# Antibody variants against a DUF3277 domain-containing protein

The antibody Fv covers a patch of strands and flanking loops on a DUF3277 domain-containing protein from Pseudomonadota. This surface mixes aromatic side chains with small polar residues, accessible backbone groups and an acidic loop. All structures and binding outcomes here are computed predictions, and none comes from an experiment.

Target sequence: MELTHVIVPKTSIGGVTIGENISKVQARLSGRYKTENGAHSLTIENGLITAYHDADGIISALSCNADFKGNFENRLWPGMTVADVLKHSRQQVAWSGFVQIDQISGVGLSLPEECDDFDALTDHLDLDFVFNELWVYVF

Starting Fv: VH: QVQLVQSGAEVKKPGSSVKVSCKASGYNLIFSIISWVRQAPGQGLEWIGGIFFFTESPNYNAKFQGRVTITVDKSTTTAYMELSSLRSEDTAVYFCARAPAGSNTLYFRVWGQGTTVTVSS VL: DIQMTQSPSSLSASVGDRVTITCKASQSINNLLAWYQQKPGKAPKFLIYAASTRASGVPDRFSGSGSGTDFTLTISSLQPEDFATYFCQQYYSDTLTFGQGTKLEIK

Residues are numbered sequentially along each chain, rather than by an antibody convention. Each variant is built on the running best, initially the starting Fv, and compared with it.

## Heavy-chain Pro100Leu

Pro100 in CDR-H3 only grazes target Glu113. With leucine in its place, predicted binding is reduced, so proline stays. The variant cannot be placed reliably on the target, but a larger nonpolar group may be a poor neighbour for a carboxylate.

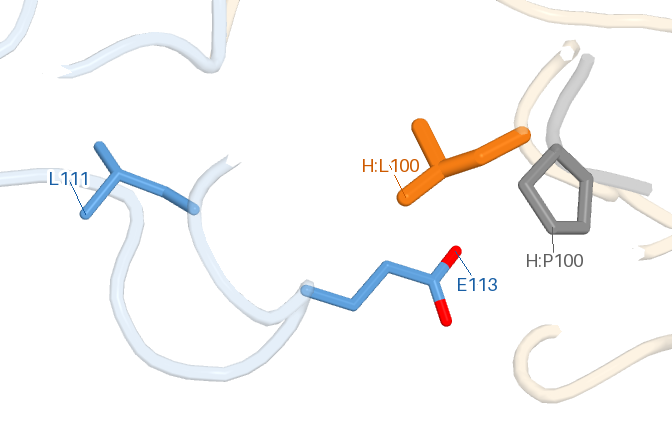
Heavy-chain Pro100Leu, with the old side chain in gray, the new one in orange, and target Leu111 and Glu113 in blue. Only one of the repeated predictions is pictured each time, with dashes for its possible hydrogen bonds; the text goes by what most predictions agree on, which may be fewer bonds.

## Heavy-chain Phe31Tyr

This replacement adds a hydroxyl to the CDR-H1 ring that rests against target Phe98, Trp135 and Tyr137. The variant underperforms in silico and is set aside. No dependable pose emerges, though burying a hydroxyl among these rings could cost hydrogen bonds to water.

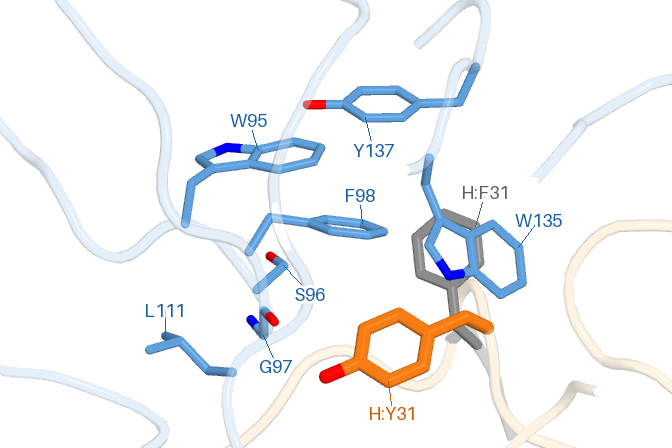
Heavy-chain Phe31Tyr beside target Phe98, Trp135 and Tyr137.

## Heavy-chain Phe52Asn

Phe52 in CDR-H2 lies against target His40, Tyr52 and Trp135. Predicted affinity falls sharply with asparagine, and phenylalanine is retained. The binding geometry is uncertain, but a short amide probably cannot span three target rings.

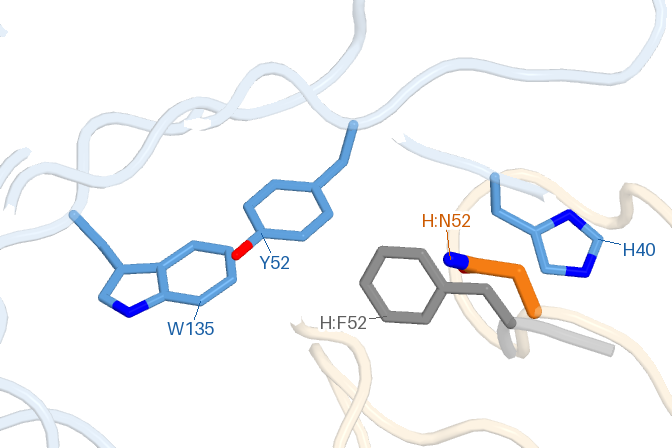
Heavy-chain Phe52Asn with target His40, Tyr52 and Trp135.

## Heavy-chain Phe31Ile, Arg98Leu and Ser103Asp

Phe31 meets target Phe98, Trp135 and Tyr137. In CDR-H3, Arg98 forms a salt bridge with target Glu113, while Ser103 brushes target Thr43, Asn46, Gly47, Thr50 and Tyr52. Together, the three replacements are predicted to weaken binding greatly, and none is kept. There is no trustworthy pose, and the effects of losing a ring, removing a positive charge and adding a negative one cannot be separated.

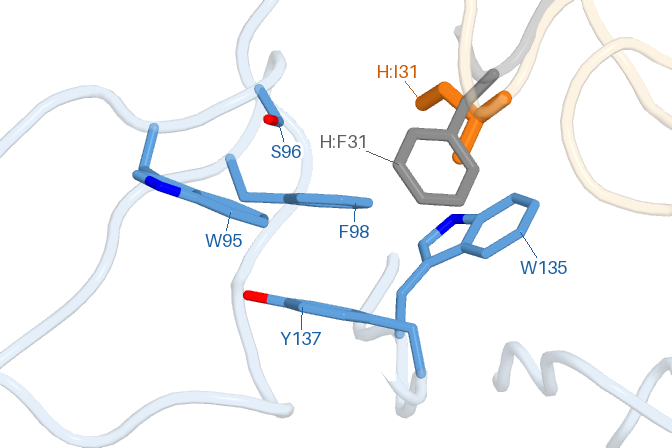
Heavy-chain Phe31Ile near target Trp95, Phe98, Trp135 and Tyr137.

## Heavy-chain Arg98Gln

Here Arg98 alone changes, putting a neutral amide in place of a salt-bridge partner of target Glu113. Predicted binding is greatly reduced, so arginine remains. Although the variant's contacts cannot be read with confidence, the result suggests that polarity cannot substitute for arginine's charge and reach.

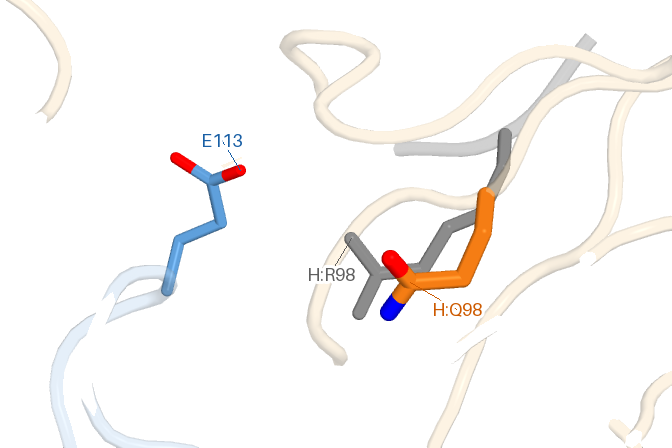
Heavy-chain Arg98Gln next to target Glu113.

## Heavy-chain Ile30Met

Ile30 in CDR-H1 leans on target Phe139. Methionine leaves predicted binding essentially unchanged, and the running best keeps isoleucine. The new side chain touches the same ring, while heavy-chain Thr55 loses its packing against target Tyr52. Either hydrophobic residue appears adequate.

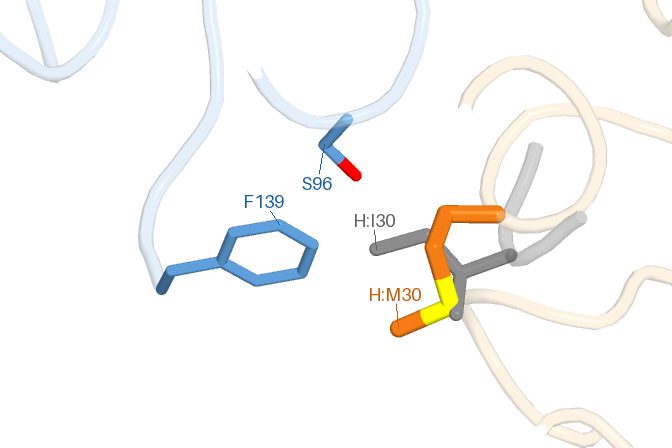
Heavy-chain Ile30Met with target Ser96 and Phe139.

## Heavy-chain Phe52Asp

Aspartate replaces the ring that contacts target His40, Tyr52 and Trp135. This variant underperforms by a wide margin in silico and is dropped. As with asparagine, no reliable pose results. Lost ring packing is the likely shared cause, since the neutral and charged replacements both fare poorly.

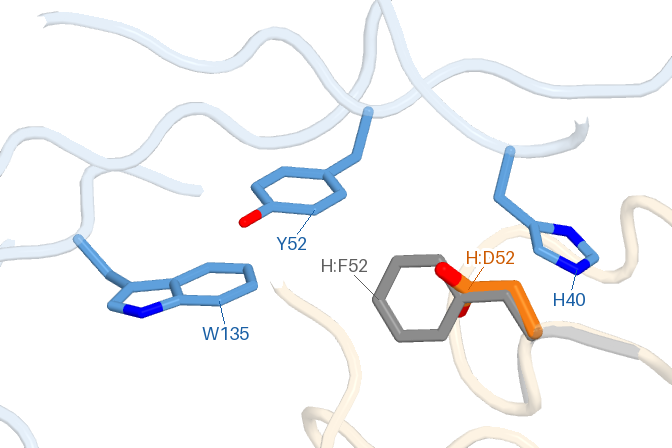
Heavy-chain Phe52Asp, laid onto the earlier design's pose, with target His40, Tyr52 and Trp135.

## Heavy-chain Pro100Arg

A long, positive side chain replaces the proline that skims target Glu113. Predicted affinity rises, making this the running best. Arg100 makes only glancing contact with target Ser110 and Glu133, so direct contacts do not explain the gain. Attraction to the nearby glutamates, or a freer loop backbone, may contribute.

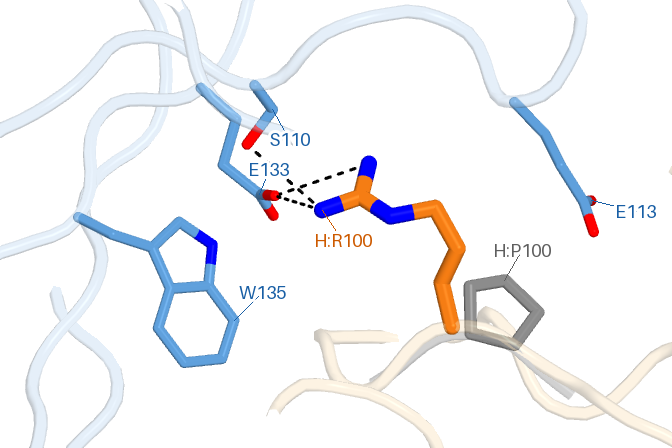
Heavy-chain Pro100Arg among target Ser110, Glu113, Glu133 and Trp135.

## Heavy-chain Ser57Asn

In the running best, Ser57 of CDR-H2 hydrogen-bonds through its backbone to target His40. The modelled interface improves with asparagine, which is carried forward.

Asn57 keeps that bond, hydrogen-bonds to the backbone of target Ala39 and His53, and rests against target Asp54. Elsewhere, heavy-chain Asn28 loses its packing against target Ser96. The amide's longer reach and ability to both donate and accept hydrogen bonds probably suit this exposed backbone.

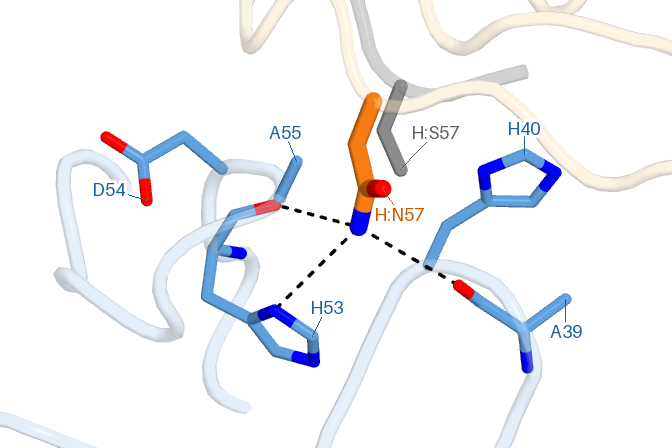
Heavy-chain Ser57Asn with target Ala39, His40, His53 and Asp54.

## Heavy-chain Ile51Tyr, Ala101Phe and Arg109Leu

Ile51 in CDR-H2 scarcely reaches target His40. In CDR-H3, Ala101 touches target Trp135, and Arg109 both packs against target Glu113 and forms a salt bridge with it. The modelled interface deteriorates with these replacements, and all are discarded.

Tyr51 finds no consistent partner, Phe101 contacts target Tyr52 and Trp135, and Leu109 stays against target Glu113 without the salt bridge. Heavy-chain Asn57 gains packing against target His40, as does light-chain Ser56 against target Glu114. However, heavy-chain Phe31 and Phe52 both lose target Trp135, and Phe52 also loses target Tyr52. Crowding of the existing rings or the missing charge could be responsible, but no single replacement can be blamed.

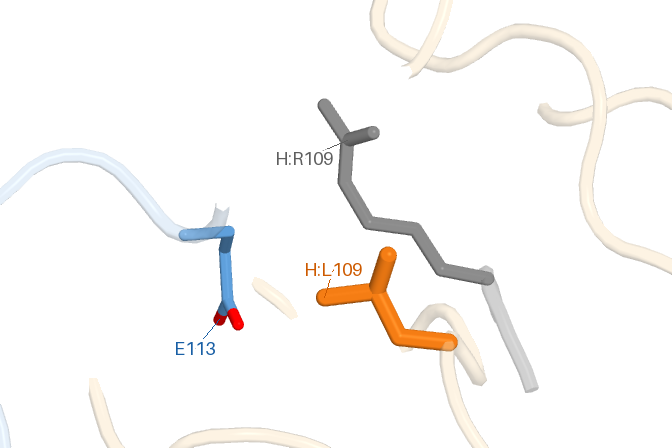
Heavy-chain Arg109Leu beside target Glu113.

## Heavy-chain Thr55His

Thr55 in CDR-H2 sits against target Tyr52 and His53 and hydrogen-bonds to the latter's backbone. Histidine is predicted to weaken binding, so threonine stays.

His55 touches target Tyr52, His53, Asp54 and Ser60, with hydrogen bonds to Ser60 and the backbone of Tyr52 and His53. Meanwhile, heavy-chain Phe52 loses target Trp135 and heavy-chain Phe54 loses target Ala61. The larger side chain seems to gain its contacts at the expense of its neighbours.

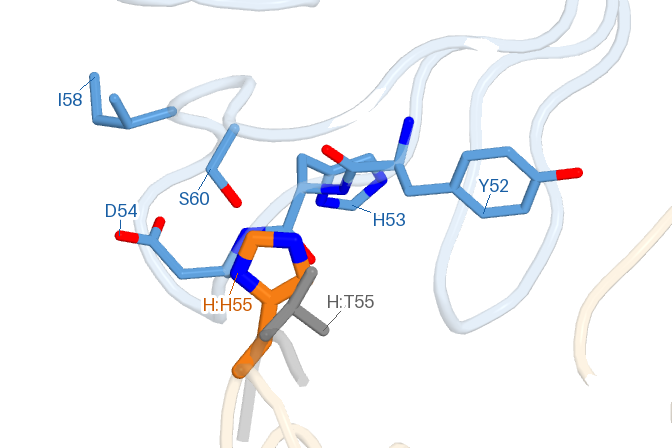
Heavy-chain Thr55His with target Tyr52, His53, Asp54 and Ser60.

## Heavy-chain Ser103Tyr

Ser103 in CDR-H3 has no persistent target contact in the running best. The tyrosine variant outperforms that design in silico and takes its place. The ring settles against target Thr43, Asn46 and Gly47, probably covering surface that serine is too short to engage.

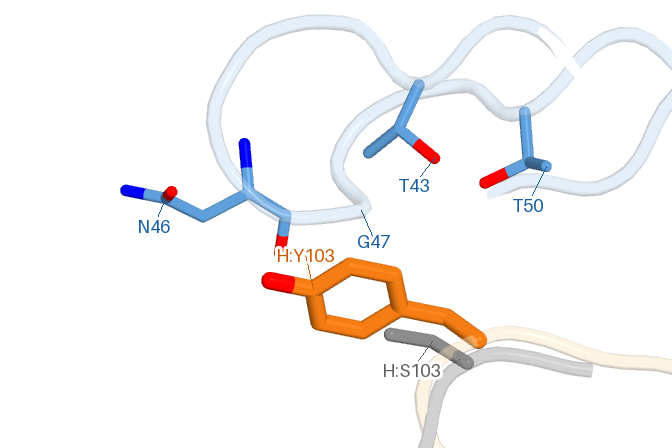
Heavy-chain Ser103Tyr near target Thr43, Asn46, Gly47 and Thr50.

## Heavy-chain Phe31Trp, Phe53Ile and Phe54Tyr

Phe31 now contacts target Trp95, Ser96, Phe98, Trp135 and Tyr137. In CDR-H2, Phe53 has no regular target partner, while Phe54 lies against target Ser60, Ala61 and Phe139. The combination is predicted to strengthen binding, and all three replacements enter the running best.

Trp31 packs against target Ser96, Phe98, Trp135, Tyr137 and Phe139, and hydrogen-bonds to the side chain and backbone of Ser96. Ile53 remains without a steady contact. Tyr54 preserves the earlier packing and adds a hydrogen bond to the backbone of target Ser60.

Elsewhere in the heavy chain, Asn28 trades a hydrogen bond to target Ser96 for packing and a backbone bond at target Gly97. Ile30 loses target Phe139, and Asn57 loses its bond to target Ala39. Rings that both pack and hydrogen-bond may explain the gain, but the credit belongs to the set.

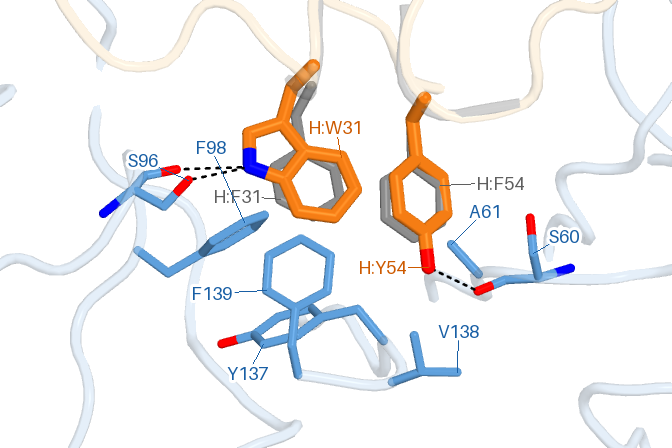
Heavy-chain Phe31Trp and Phe54Tyr with target Ser60, Ala61, Ser96, Phe98, Tyr137 and Phe139.

## Heavy-chain Trp31Tyr

Tyrosine replaces the indole that bonds to target Ser96 and spans the adjacent aromatic cluster. Predicted affinity falls steeply, and tryptophan is retained.

Tyr31 reaches only target Phe98 and Trp135. Other heavy-chain gains do not compensate: Ile30 meets target Phe139, Ala101 meets target Trp135, and Tyr54 bonds to the backbone of target Val138. Tyrosine trails both phenylalanine and tryptophan here, suggesting a poorly accommodated hydroxyl as well as less coverage than the indole provides.

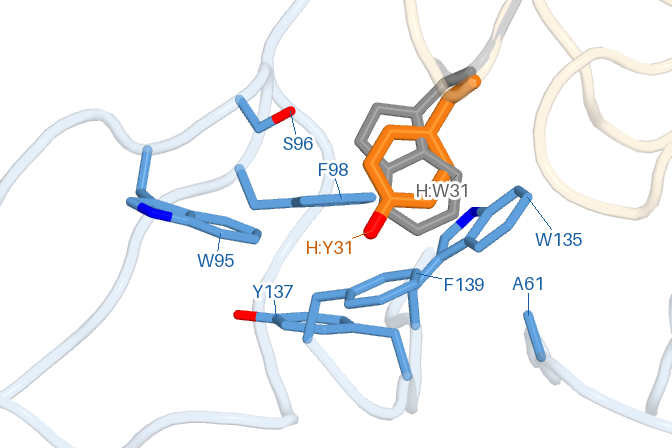
Heavy-chain Trp31Tyr among target Ser96, Phe98, Trp135, Tyr137 and Phe139.

## Heavy-chain Arg100Lys

Arg100 now rests against target Glu113. Predicted binding is about the same with lysine, so arginine stays. Lys100 keeps that contact and hydrogen-bonds to target Ser110 and the backbone of target Leu111. A long, positive side chain may matter more than the particular bonds it makes.

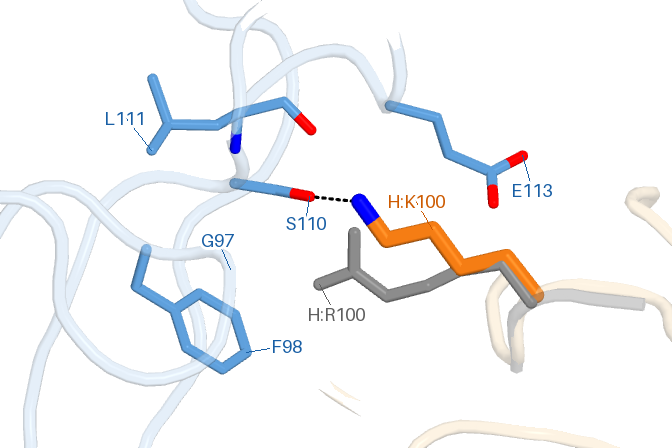
Heavy-chain Arg100Lys with target Ser110, Leu111 and Glu113.

## Heavy-chain Ile33Asn

Ile33 in CDR-H1 packs against target His40. With asparagine, the modelled interface deteriorates markedly, and the replacement is not kept. Asn33 only brushes the histidine, although heavy-chain Asn59 now contacts it and heavy-chain Asn57 regains its bond to the backbone of target Ala39. The histidine ring probably benefits from a close nonpolar partner.

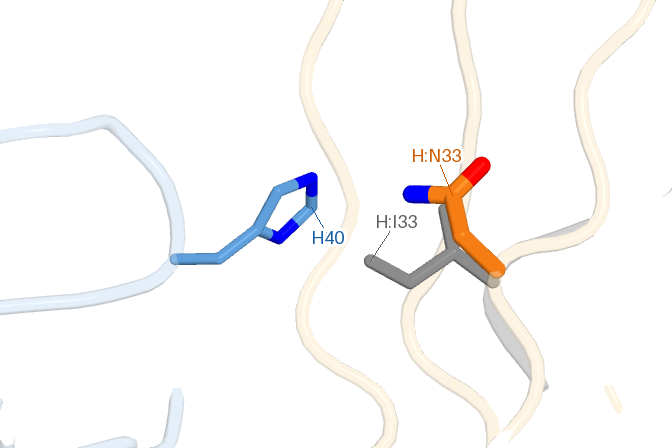
Heavy-chain Ile33Asn beside target His40.

## The retained replacements

The overall best design carries heavy-chain Phe31Trp, Phe53Ile, Phe54Tyr, Ser57Asn, Pro100Arg and Ser103Tyr. It far outperforms the starting Fv in silico, and its interface is predicted with confidence.

Final Fv: VH: QVQLVQSGAEVKKPGSSVKVSCKASGYNLIWSIISWVRQAPGQGLEWIGGIFIYTENPNYNAKFQGRVTITVDKSTTTAYMELSSLRSEDTAVYFCARARAGYNTLYFRVWGQGTTVTVSS VL: DIQMTQSPSSLSASVGDRVTITCKASQSINNLLAWYQQKPGKAPKFLIYAASTRASGVPDRFSGSGSGTDFTLTISSLQPEDFATYFCQQYYSDTLTFGQGTKLEIK

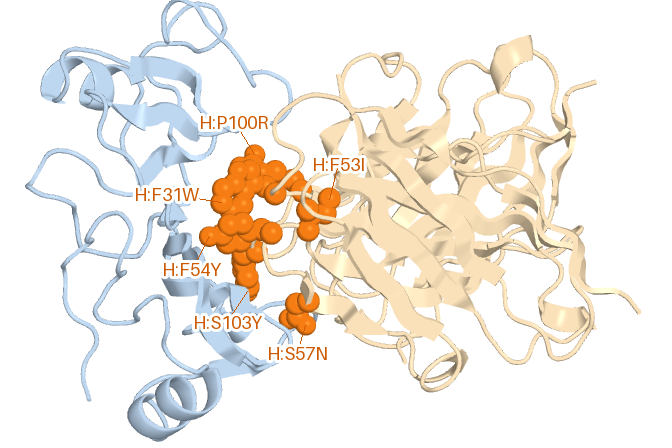
The whole final complex, with the target in pale blue, the binder in pale orange and side chains that differ from the start as orange spheres.

## What this target wants from a binder

The predictions favor an interface carried by the heavy chain, with light-chain Asp94 adding contact at target Gly38 and Ala39. Aromatic and nonpolar packing forms the core. Heavy-chain Trp31 covers the cluster around target Phe98 and Trp135, heavy-chain Phe52 bridges target His40, Tyr52 and Trp135, and heavy-chain Ile33 supports the same histidine.

Near target Glu113, the predictions favor positive charge, with arginine at heavy-chain position 98 and arginine or lysine at 100. Along the backbone at target His53, they favor the compact hydrogen-bonding pair of heavy-chain Thr55 and Asn57. Heavy-chain Tyr103 extends coverage to the loop at target Asn46, while heavy-chain Ile53 and Tyr54 have support only as part of a combination.

In the heavy chain, the predictions argue against short polar residues at 33 and 52, tyrosine at 31, a neutral residue at 98, leucine at 100 and histidine at 55. They also discourage added bulk that makes new contacts while pulling existing rings away from target Trp135.